Target, a DUF600 domain-containing protein from Pseudoalteromonas: MNMYTTIDAIPQQLGQYLYQYIDQAWFEAELILEQTETTYDCWAYYFPMEAPLEQIDISVSDDIAALFKLLYDHGINSQPEQWQRVIFNIKPSGQFSINFEKDNDDDVDA

Starting binder, a 118-residue nanobody: EVQLVESGGGLVQPGGSLRLSCTASGMLSASSDMGWYRQAPGNQRELAATILLVGLPNYADSVKGRFTISRDKNTVYLQMNSLKPEDTAVYYCHLAKPNFLLPDTDYWGQGTQVTVSS

Computed backbone of the complex, before any changes:
């Protein structure tokens, strides 16, 4: 399976990875990248339909983390802010969203 | 569900400028690719400019350097400078709602006329 390196193709690759990993009924999954002082952390989880308050971890491969990092870097270059994380959210329907966040600000929580 | 409301067209002289705007209702445009297509009489609708979900612009060669696309939340703008008679067309706002399992869903505005004439 070829991995696409263009920015346009990254969300589809991330979504397909999470979707194919999940082996039971679910309603929401997230992949998060958080920039730290010396590196970045990347993790994922989903919410099963039968236990909607429980998070089940999804193992994030190095390749997926690298793709998400690439998307993050292009995102922060396009809208220069002091962003600290990006959240990729998916639904079983194939819908997704990408949201950049920063900690401890007056405007983001409103 | 998504509706696109366009404005900013009109008549200008060659060398003039116009700014088009398009506001998407219903869904956040940050989750979607947005752009502008144009159609001159007797021609097929063609891409003029797009701005991708992560904010990267893409331009047709015929407008590169003269047009600038930008986005503020749900609204996309097309700044058109150094306009030529060849830019005369109906300009359509376009939104592609992406999906990682299915083809994108395309939405179109009603179109706004841009006429470049002395």
């Amino acid at each position: 399976m070829n991995m696409y390196t263009t920015i346009d193709a990254i969300p589809q690759q991330l979504g397909q990875y999470l979707y194919q990993y999940i082996d039971q009924a679910w309603f929401e999954a997230e992949l998060i990248l958080e920039q730290t002082e010396t590196t970045y952390d990347c993790w994922a989880y989903y919410f099963p339909m039968e236990a909607p308050l429980e998070q089940i971890d999804i193992s994030v491969s190095d390749d997926i983390a690298a793709l998400f990092k690439l998307l993050y870097d292009h995102g922060i270059n396009s809208q220069p802010e002091q962003w600290q994380r990006v959240i990729f959210n998916i639904k079983p329907s194939g819908q997704f969203s990408i949201n950049f966040e920063k900690d401890n600000d007056d405007d983001v929580d409103a | 569900e998504v509706q696109l409301v366009e404005s900013g067209g009109g008549l200008v002289q060659p060398g003039g400028s116009l700014r088009l705007s398009c506001t998407a209702s219903g869904m956040l445009s940050a989750s979607s690719d947005m752009g502008w297509y144009r159609q001159a009489p007797g021609n097929q609708r063609e891409l003029a400019a797009t701005i991708l979900l992560v904010g990267l612009p893409n331009y047709a060669d015929s407008v590169k350097g003269r047009f600038t696309i930008s986005r503020d939340k749900n609204t996309v703008y097309l700044q058109m400078n150094s306009l030529k008679p060849e830019d005369t067309a109906v300009y359509y706002c376009h939104l592609a709602k992406p999906n990682f399992l299915l083809p994108d869903t395309d939405y179109w505005g009603q179109g706004t006329q841009v006429t470049v004439s002395s």

The site combines target helices bearing Ile7, Asp8, Tyr19 and Leu71 with strands bearing Ile90, Gly94, Phe96 and Ile98. The binder's CDR2 lays Leu52, Leu53, Val54 and Leu56 across target Ile7, Asp8, Leu71, Phe96 and Ile98, while CDR3 residues 98 to 101 gather around target Gly94. Numbering is sequential along each chain rather than by an antibody scheme. Every structure and every effect on binding here is a computational prediction, not a measurement.

Step 1 is Ser31Gly/Pro98Ile/Asn99Lys, which our model suggests severely hinders recognition of the target. In the starting design, Ser31 in CDR1 grazes target Phe96 and Ser97, Pro98 rests on target Phe96, and Asn99 hydrogen-bonds to the backbone of target Ser93. The variant cannot be placed reliably. A long lysine may be unable to reproduce that bond, but the substitutions cannot be separated.

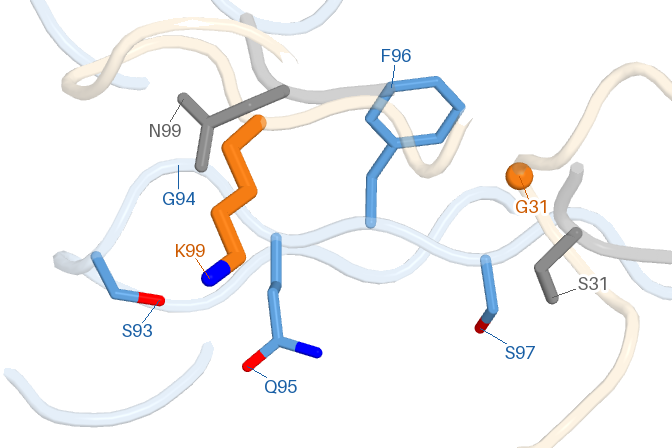
Asn99Lys and Ser31Gly laid onto the earlier pose beside target Ser93 to Ser97, with old side chains gray, new ones orange and target residues blue. Here and below, any dashes link polar atoms that lie close in one sampled model; a bond that most other predictions lack is treated as absent in the text.

Step 2 makes Phe100Leu, after which predicted affinity is about on par with the starting design. Leucine fills much the same pocket among target Tyr19, Ile90 and Phe96, and keeps the backbone hydrogen bond with target Gly94. An aromatic ring therefore seems dispensable here. The starting design remains the current lead.

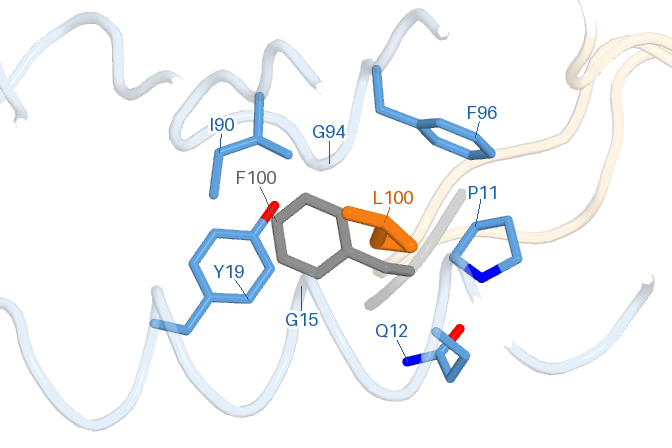
Phe100Leu among target Gln12, Tyr19, Ile90, Gly94 and Phe96.

In step 3, benchmarked against the current lead, Val54Ile ranks higher for predicted binding. Valine touches target Leu71, whereas isoleucine lies against target Ile98 and hydrogen-bonds through its backbone to target Gln79. The extra carbon plausibly suits this greasy space between helix and strand. Val54Ile is carried forward.

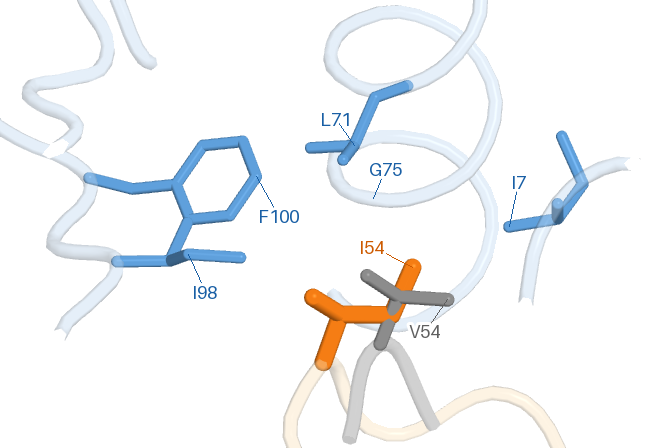
Val54Ile with target Ile7, Leu71, Gly75, Ile98 and Phe100.

Step 4 is Leu53Trp/Ile54Lys/Gly55Ser/Phe100Leu, whose modelled affinity stays about level with the current lead. The pose shifts. Trp53 extends to target Ile7, Asp8, Pro11 and Leu71, Ser55 bonds to the backbone of target Ile98, and Leu100 occupies the pocket, but Lys54 has no steady partner. Gains may offset the loss of Ile54, and nothing is kept.

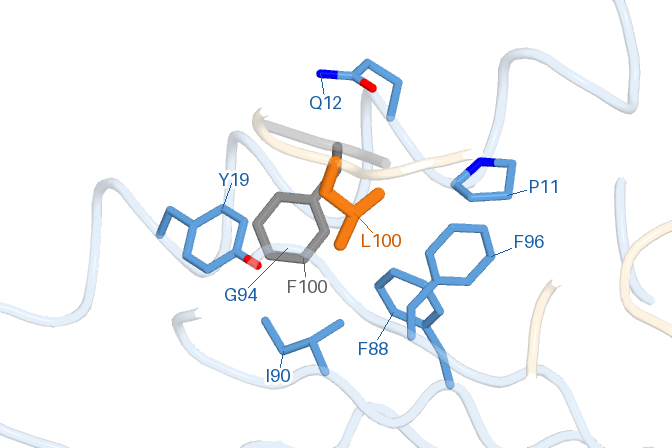
Phe100Leu with target Pro11, Tyr19, Phe88, Ile90 and Phe96.

For step 5, our model suggests that Pro98His enhances recognition of the target. Both residues sit on target Phe96, but new contacts appear elsewhere: binder Ser31 with target Phe96, binder Ile54 with target Ile7, and binder Phe100 with target Gln16. Removing proline's backbone constraint may let the loops settle more closely. His98 joins the current lead.

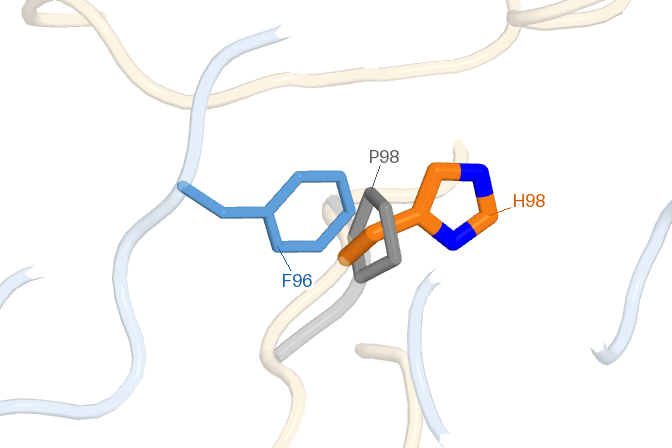
Pro98His beside target Phe96.

Step 6 makes Ser31Gln/Leu53Ile/Ala96Val/Leu101Lys, after which the binder is expected to gain affinity. Gln31 trades serine's contacts with target Phe96 for one with target Ser97, Ile53 keeps target Phe96 but releases Ile98, and Val96 has no steady contact. Lys101 retains leucine's packing on target Tyr19 and Gly94 while adding hydrogen bonds to that tyrosine and the backbone of target Pro92. Elsewhere, binder Thr50 and Leu52 engage target Tyr4, and binder Asp33 nears the like-charged target Asp8. No single substitution can be credited, and all four are kept.

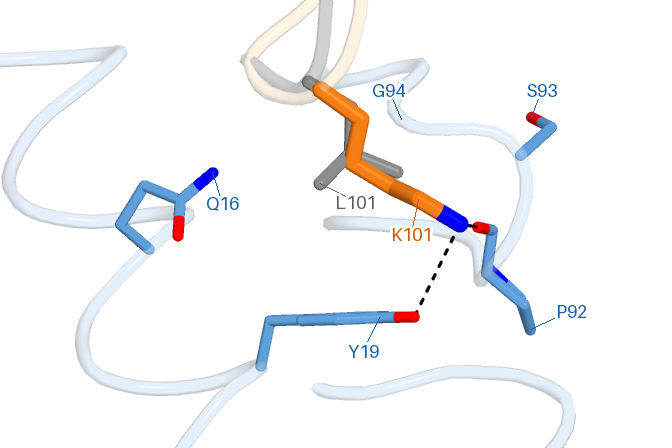
Leu101Lys with target Gln16, Tyr19 and Pro92 to Gly94.

In step 7, Asp33Gly/Thr50Val/Asn58Asp ranks below the current lead for predicted binding. Glycine removes the charge near target Asp8, but valine lacks the hydroxyl that bonds Thr50 to target Tyr4, and Asp58 loses asparagine's contact with the same ring. Those losses may outweigh any relief of repulsion. The variant is dropped.

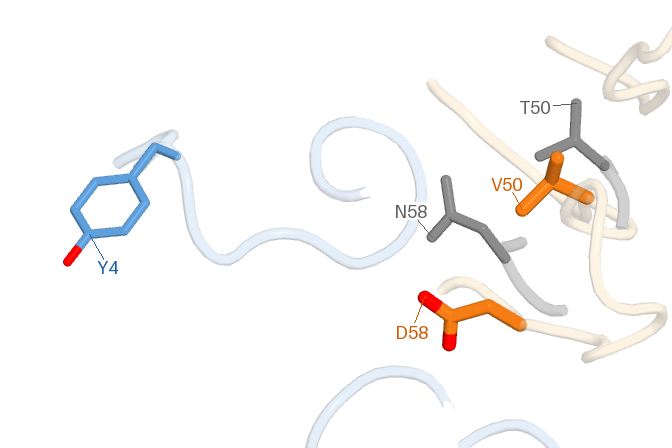
Asn58Asp and Thr50Val beside target Tyr4.

Step 8 is Ala30Ile, whose modelled affinity sinks far below the current lead. Alanine in CDR1 has no steady contact, while isoleucine reaches target Gln95 and binder Leu56 leaves target Tyr4. The added bulk may tilt the binder, though the contacts hardly explain so large a loss. Ala30 stays.

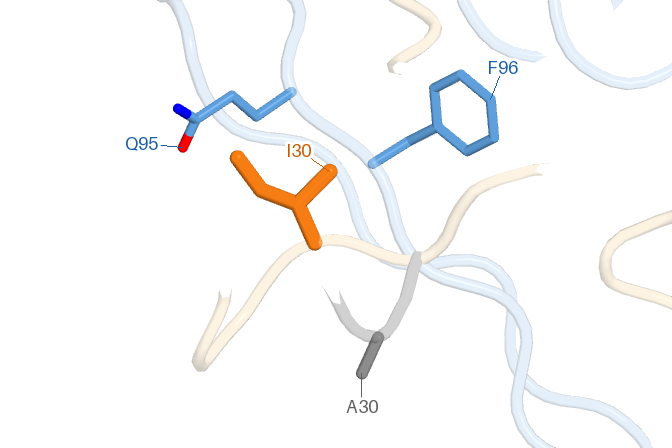
Ala30Ile near target Gln95 and Phe96, with the old binder laid onto the new pose.

For step 9, our model suggests that Asn58Thr hinders recognition. Threonine loses asparagine's contact with target Tyr4, and the hydrogen bond from binder Thr50 to that tyrosine goes too. Binder Leu52 and Ile54 also release target Ile7 and Gly75, respectively. Asn58 seems to help seat CDR2, consistent with step 7, and is retained.

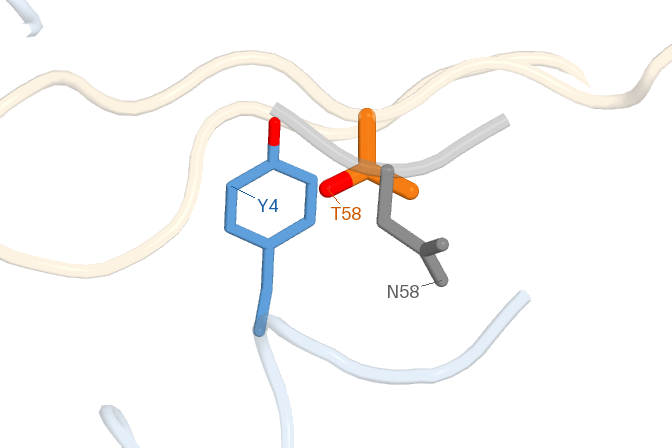
Asn58Thr beside target Tyr4.

Step 10 makes Thr50Leu/Ile54Asp/Pro57Phe, after which a large loss in affinity is expected. In the current lead, Ile54 nestles among target Leu71, His74, Gly75, Ile98 and Phe100. Aspartate keeps only Ile98 of these, and its charge is probably costly to bury. Leu50 loses the bond to target Tyr4, and Phe57 only brushes target His74 and Ser78. Any of the three may contribute, and none is kept.

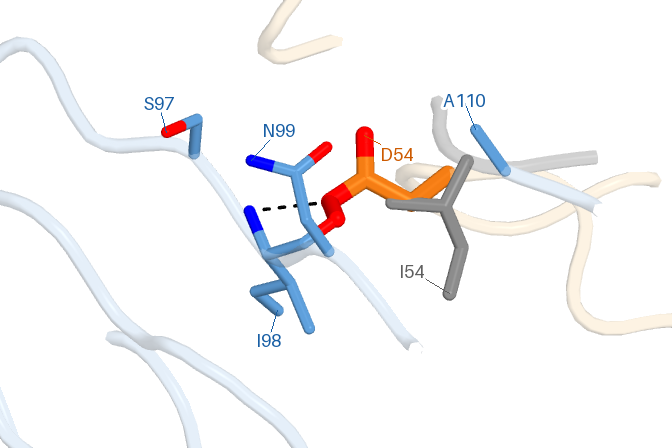
Ile54Asp near target Ser97, Ile98 and Asn99, with the old binder laid onto the new pose.

In step 11, benchmarked against the current lead, Ile54Thr ranks far lower for predicted binding. Threonine gives up isoleucine's packing and merely skims target Ile7, while binder Thr50 and Leu56 detach from target Tyr4. Both side chains are beta-branched, so size and hydrophobicity are the likely requirements. Ile54 stays.

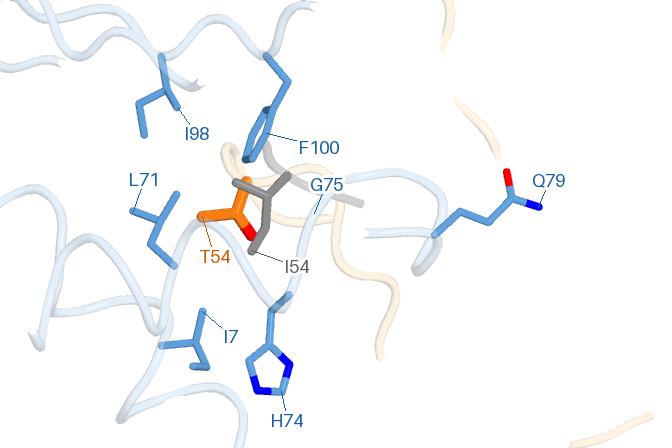
Ile54Thr among target Ile7, Leu71, His74, Ile98 and Phe100.

Step 12 is Lys97Glu/His98Leu/Phe100Met, whose computed affinity falls far below the current lead. Binder position 97 has no steady contact either way, Leu98 still meets target Phe96, and Met100 still fills the pocket by target Tyr19 and Ile90. These local contacts do not explain the result, although CDR2 loses contacts with target Tyr4 and Gly75. The set is discarded.

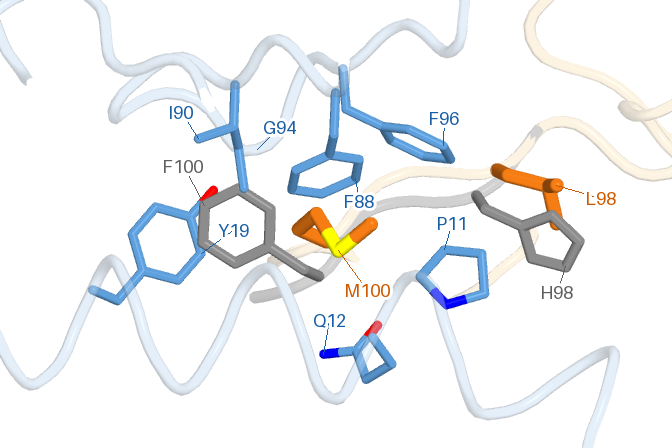
Phe100Met and His98Leu with target Tyr19, Phe88, Ile90 and Phe96.

For step 13, our model suggests that Asp33Tyr/Ile54Thr/Pro57Arg greatly hinders recognition. The replaced residues lie near target Asp8, Leu71 and Tyr4, respectively, but no dependable pose emerges to show new contacts. Ile54Thr alone is very damaging in step 11 and could suffice, leaving the other two untested in isolation. The current lead is unchanged.

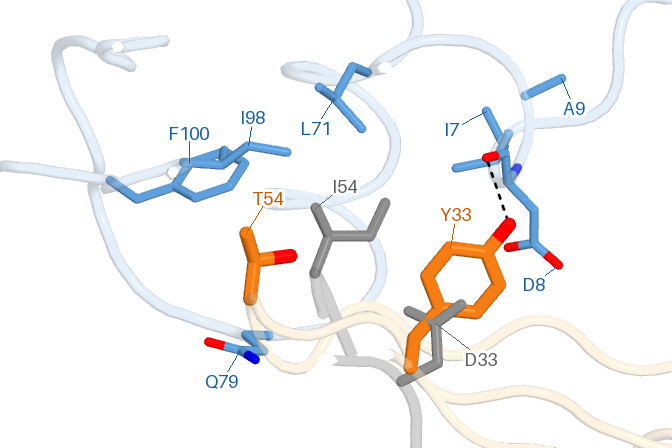
Ile54Thr and Asp33Tyr with target Ile7, Asp8, Leu71 and Ile98.

Step 14 makes Lys97Phe/Lys101Leu/Thr105Asp, after which the binder is expected to gain affinity over the current lead. The restored Leu101 gives up lysine's hydrogen bonds and lies against target Tyr19, Ser93 and Gly94, so those bonds appear optional. Binder positions 97 and 105 have no steady target contact before or after. An effect on CDR3 shape is possible, but the contacts do not settle the cause. All three are carried forward.

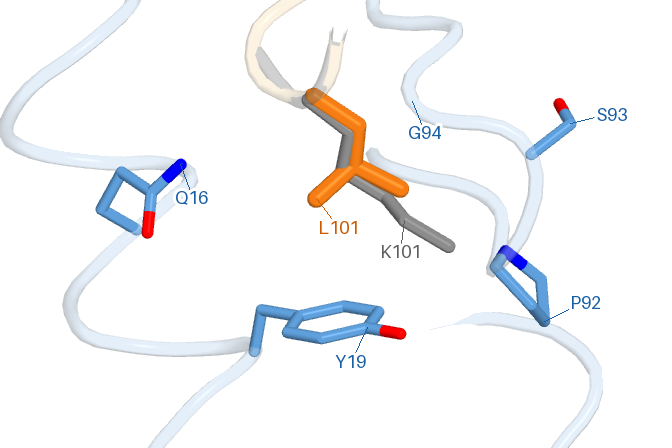
Lys101Leu with target Gln16, Tyr19 and Pro92 to Gly94.

In step 15, Asn99Leu ranks far below the current lead for predicted binding. Binder Asn99 hydrogen-bonds to the backbone of target Ser93 and Gly94, and the variant has no convincing placement. Leucine is similar in size but lacks the amide, which suggests that these polar contacts anchor CDR3. The asparagine is retained.

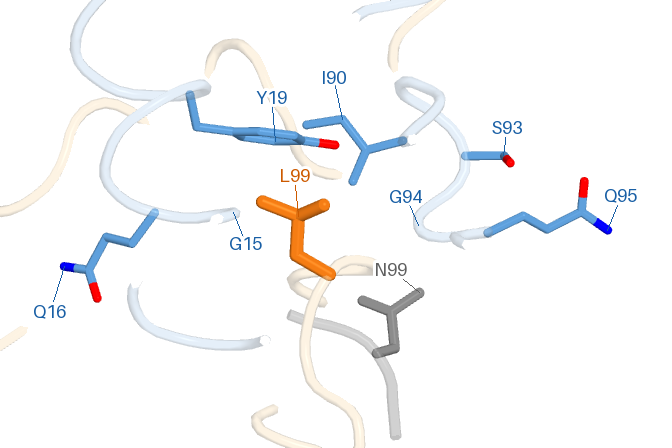
Asn99Leu near target Tyr19, Ser93, Gly94 and Gln95.

Step 16 is Gln31Leu/Leu52Phe/Ile53Gln/Leu101Trp, whose modelled affinity sinks far below the current lead. Beforehand, Gln31 and Ile53 touch target Phe96, Leu52 fits against target Tyr4, Ile7 and Asp8, and Leu101 meets target Tyr19. Afterwards, the pose is too uncertain to read. Crowding by the larger rings or polarity at binder position 53 could be responsible. None is kept.

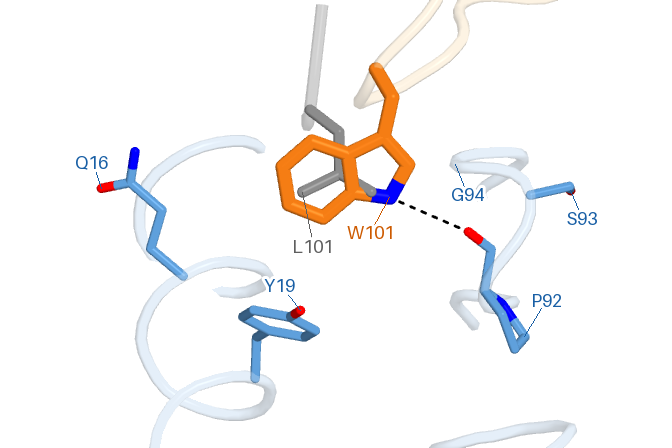
Leu101Trp with target Gln16, Tyr19 and Pro92 to Gly94.

For step 17, our model suggests that Pro57Phe strongly hinders recognition. Proline only grazes target Tyr4 and phenylalanine finds no steady partner, yet binder Thr50 and Leu52 lose that tyrosine and binder Gln31 leaves target Gln95. Proline may hold CDR2 in the shape its neighbours need, which would also fit steps 10 and 13. Pro57 stays.

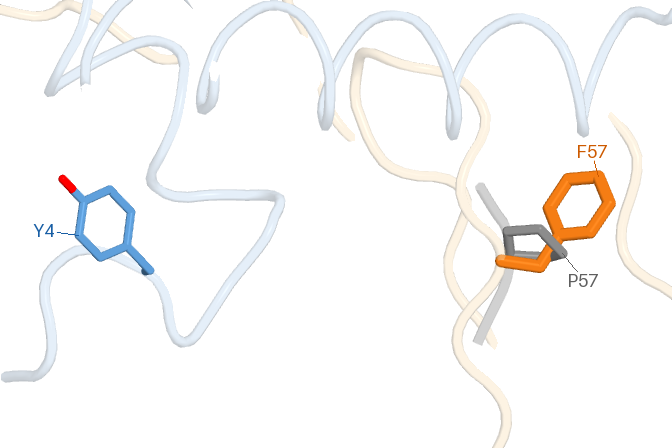
Pro57Phe beside target Tyr4.

The best design overall is the one from step 14: EVQLVESGGGLVQPGGSLRLSCTASGMLSAQSDMGWYRQAPGNQRELAATILIIGLPNYADSVKGRFTISRDKNTVYLQMNSLKPEDTAVYYCHLVFHNFLLPDDDYWGQGTQVTVSS

It carries Ser31Gln/Leu53Ile/Val54Ile/Ala96Val/Lys97Phe/Pro98His/Thr105Asp and ranks far above the start for predicted binding, with moderate confidence in the modelled interface.

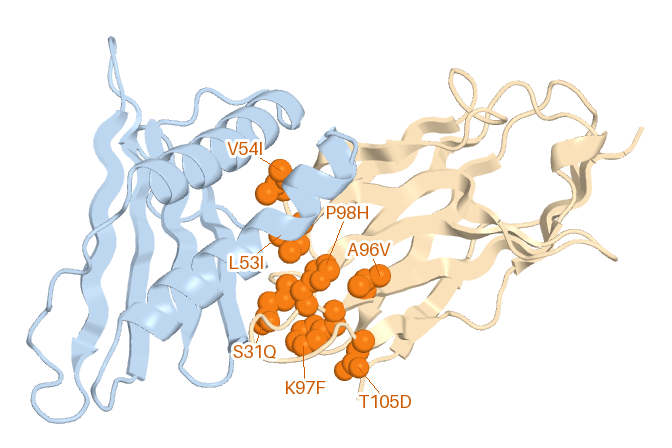
The final complex, with the target pale blue, the binder pale orange and side chains that differ from the start as orange spheres.

The predictions favor a binder that holds two largely hydrophobic patches, supported by specific polar contacts. In CDR2, they favor isoleucine at 54 against target Leu71, Ile98 and Phe100, with aliphatic neighbours at 52, 53 and 56. Binder Thr50 and Asn58 engage target Tyr4, and Pro57 probably shapes the loop. In CDR3, they favor histidine over proline at 98, asparagine at 99 for the backbone of target Ser93 and Gly94, and phenylalanine or leucine at 100 for the pocket by target Tyr19, Ile90 and Phe96. Leucine and lysine at 101 both appear in improved designs, each lying against target Tyr19.

The predictions disfavor small polar or acidic residues at binder position 54, loss of the amide at 99, bulk at 30 or 57, and changes that loosen the hold on target Tyr4. A new contact does not guarantee a predicted gain, and a residue that scarcely meets the target is not necessarily free to change.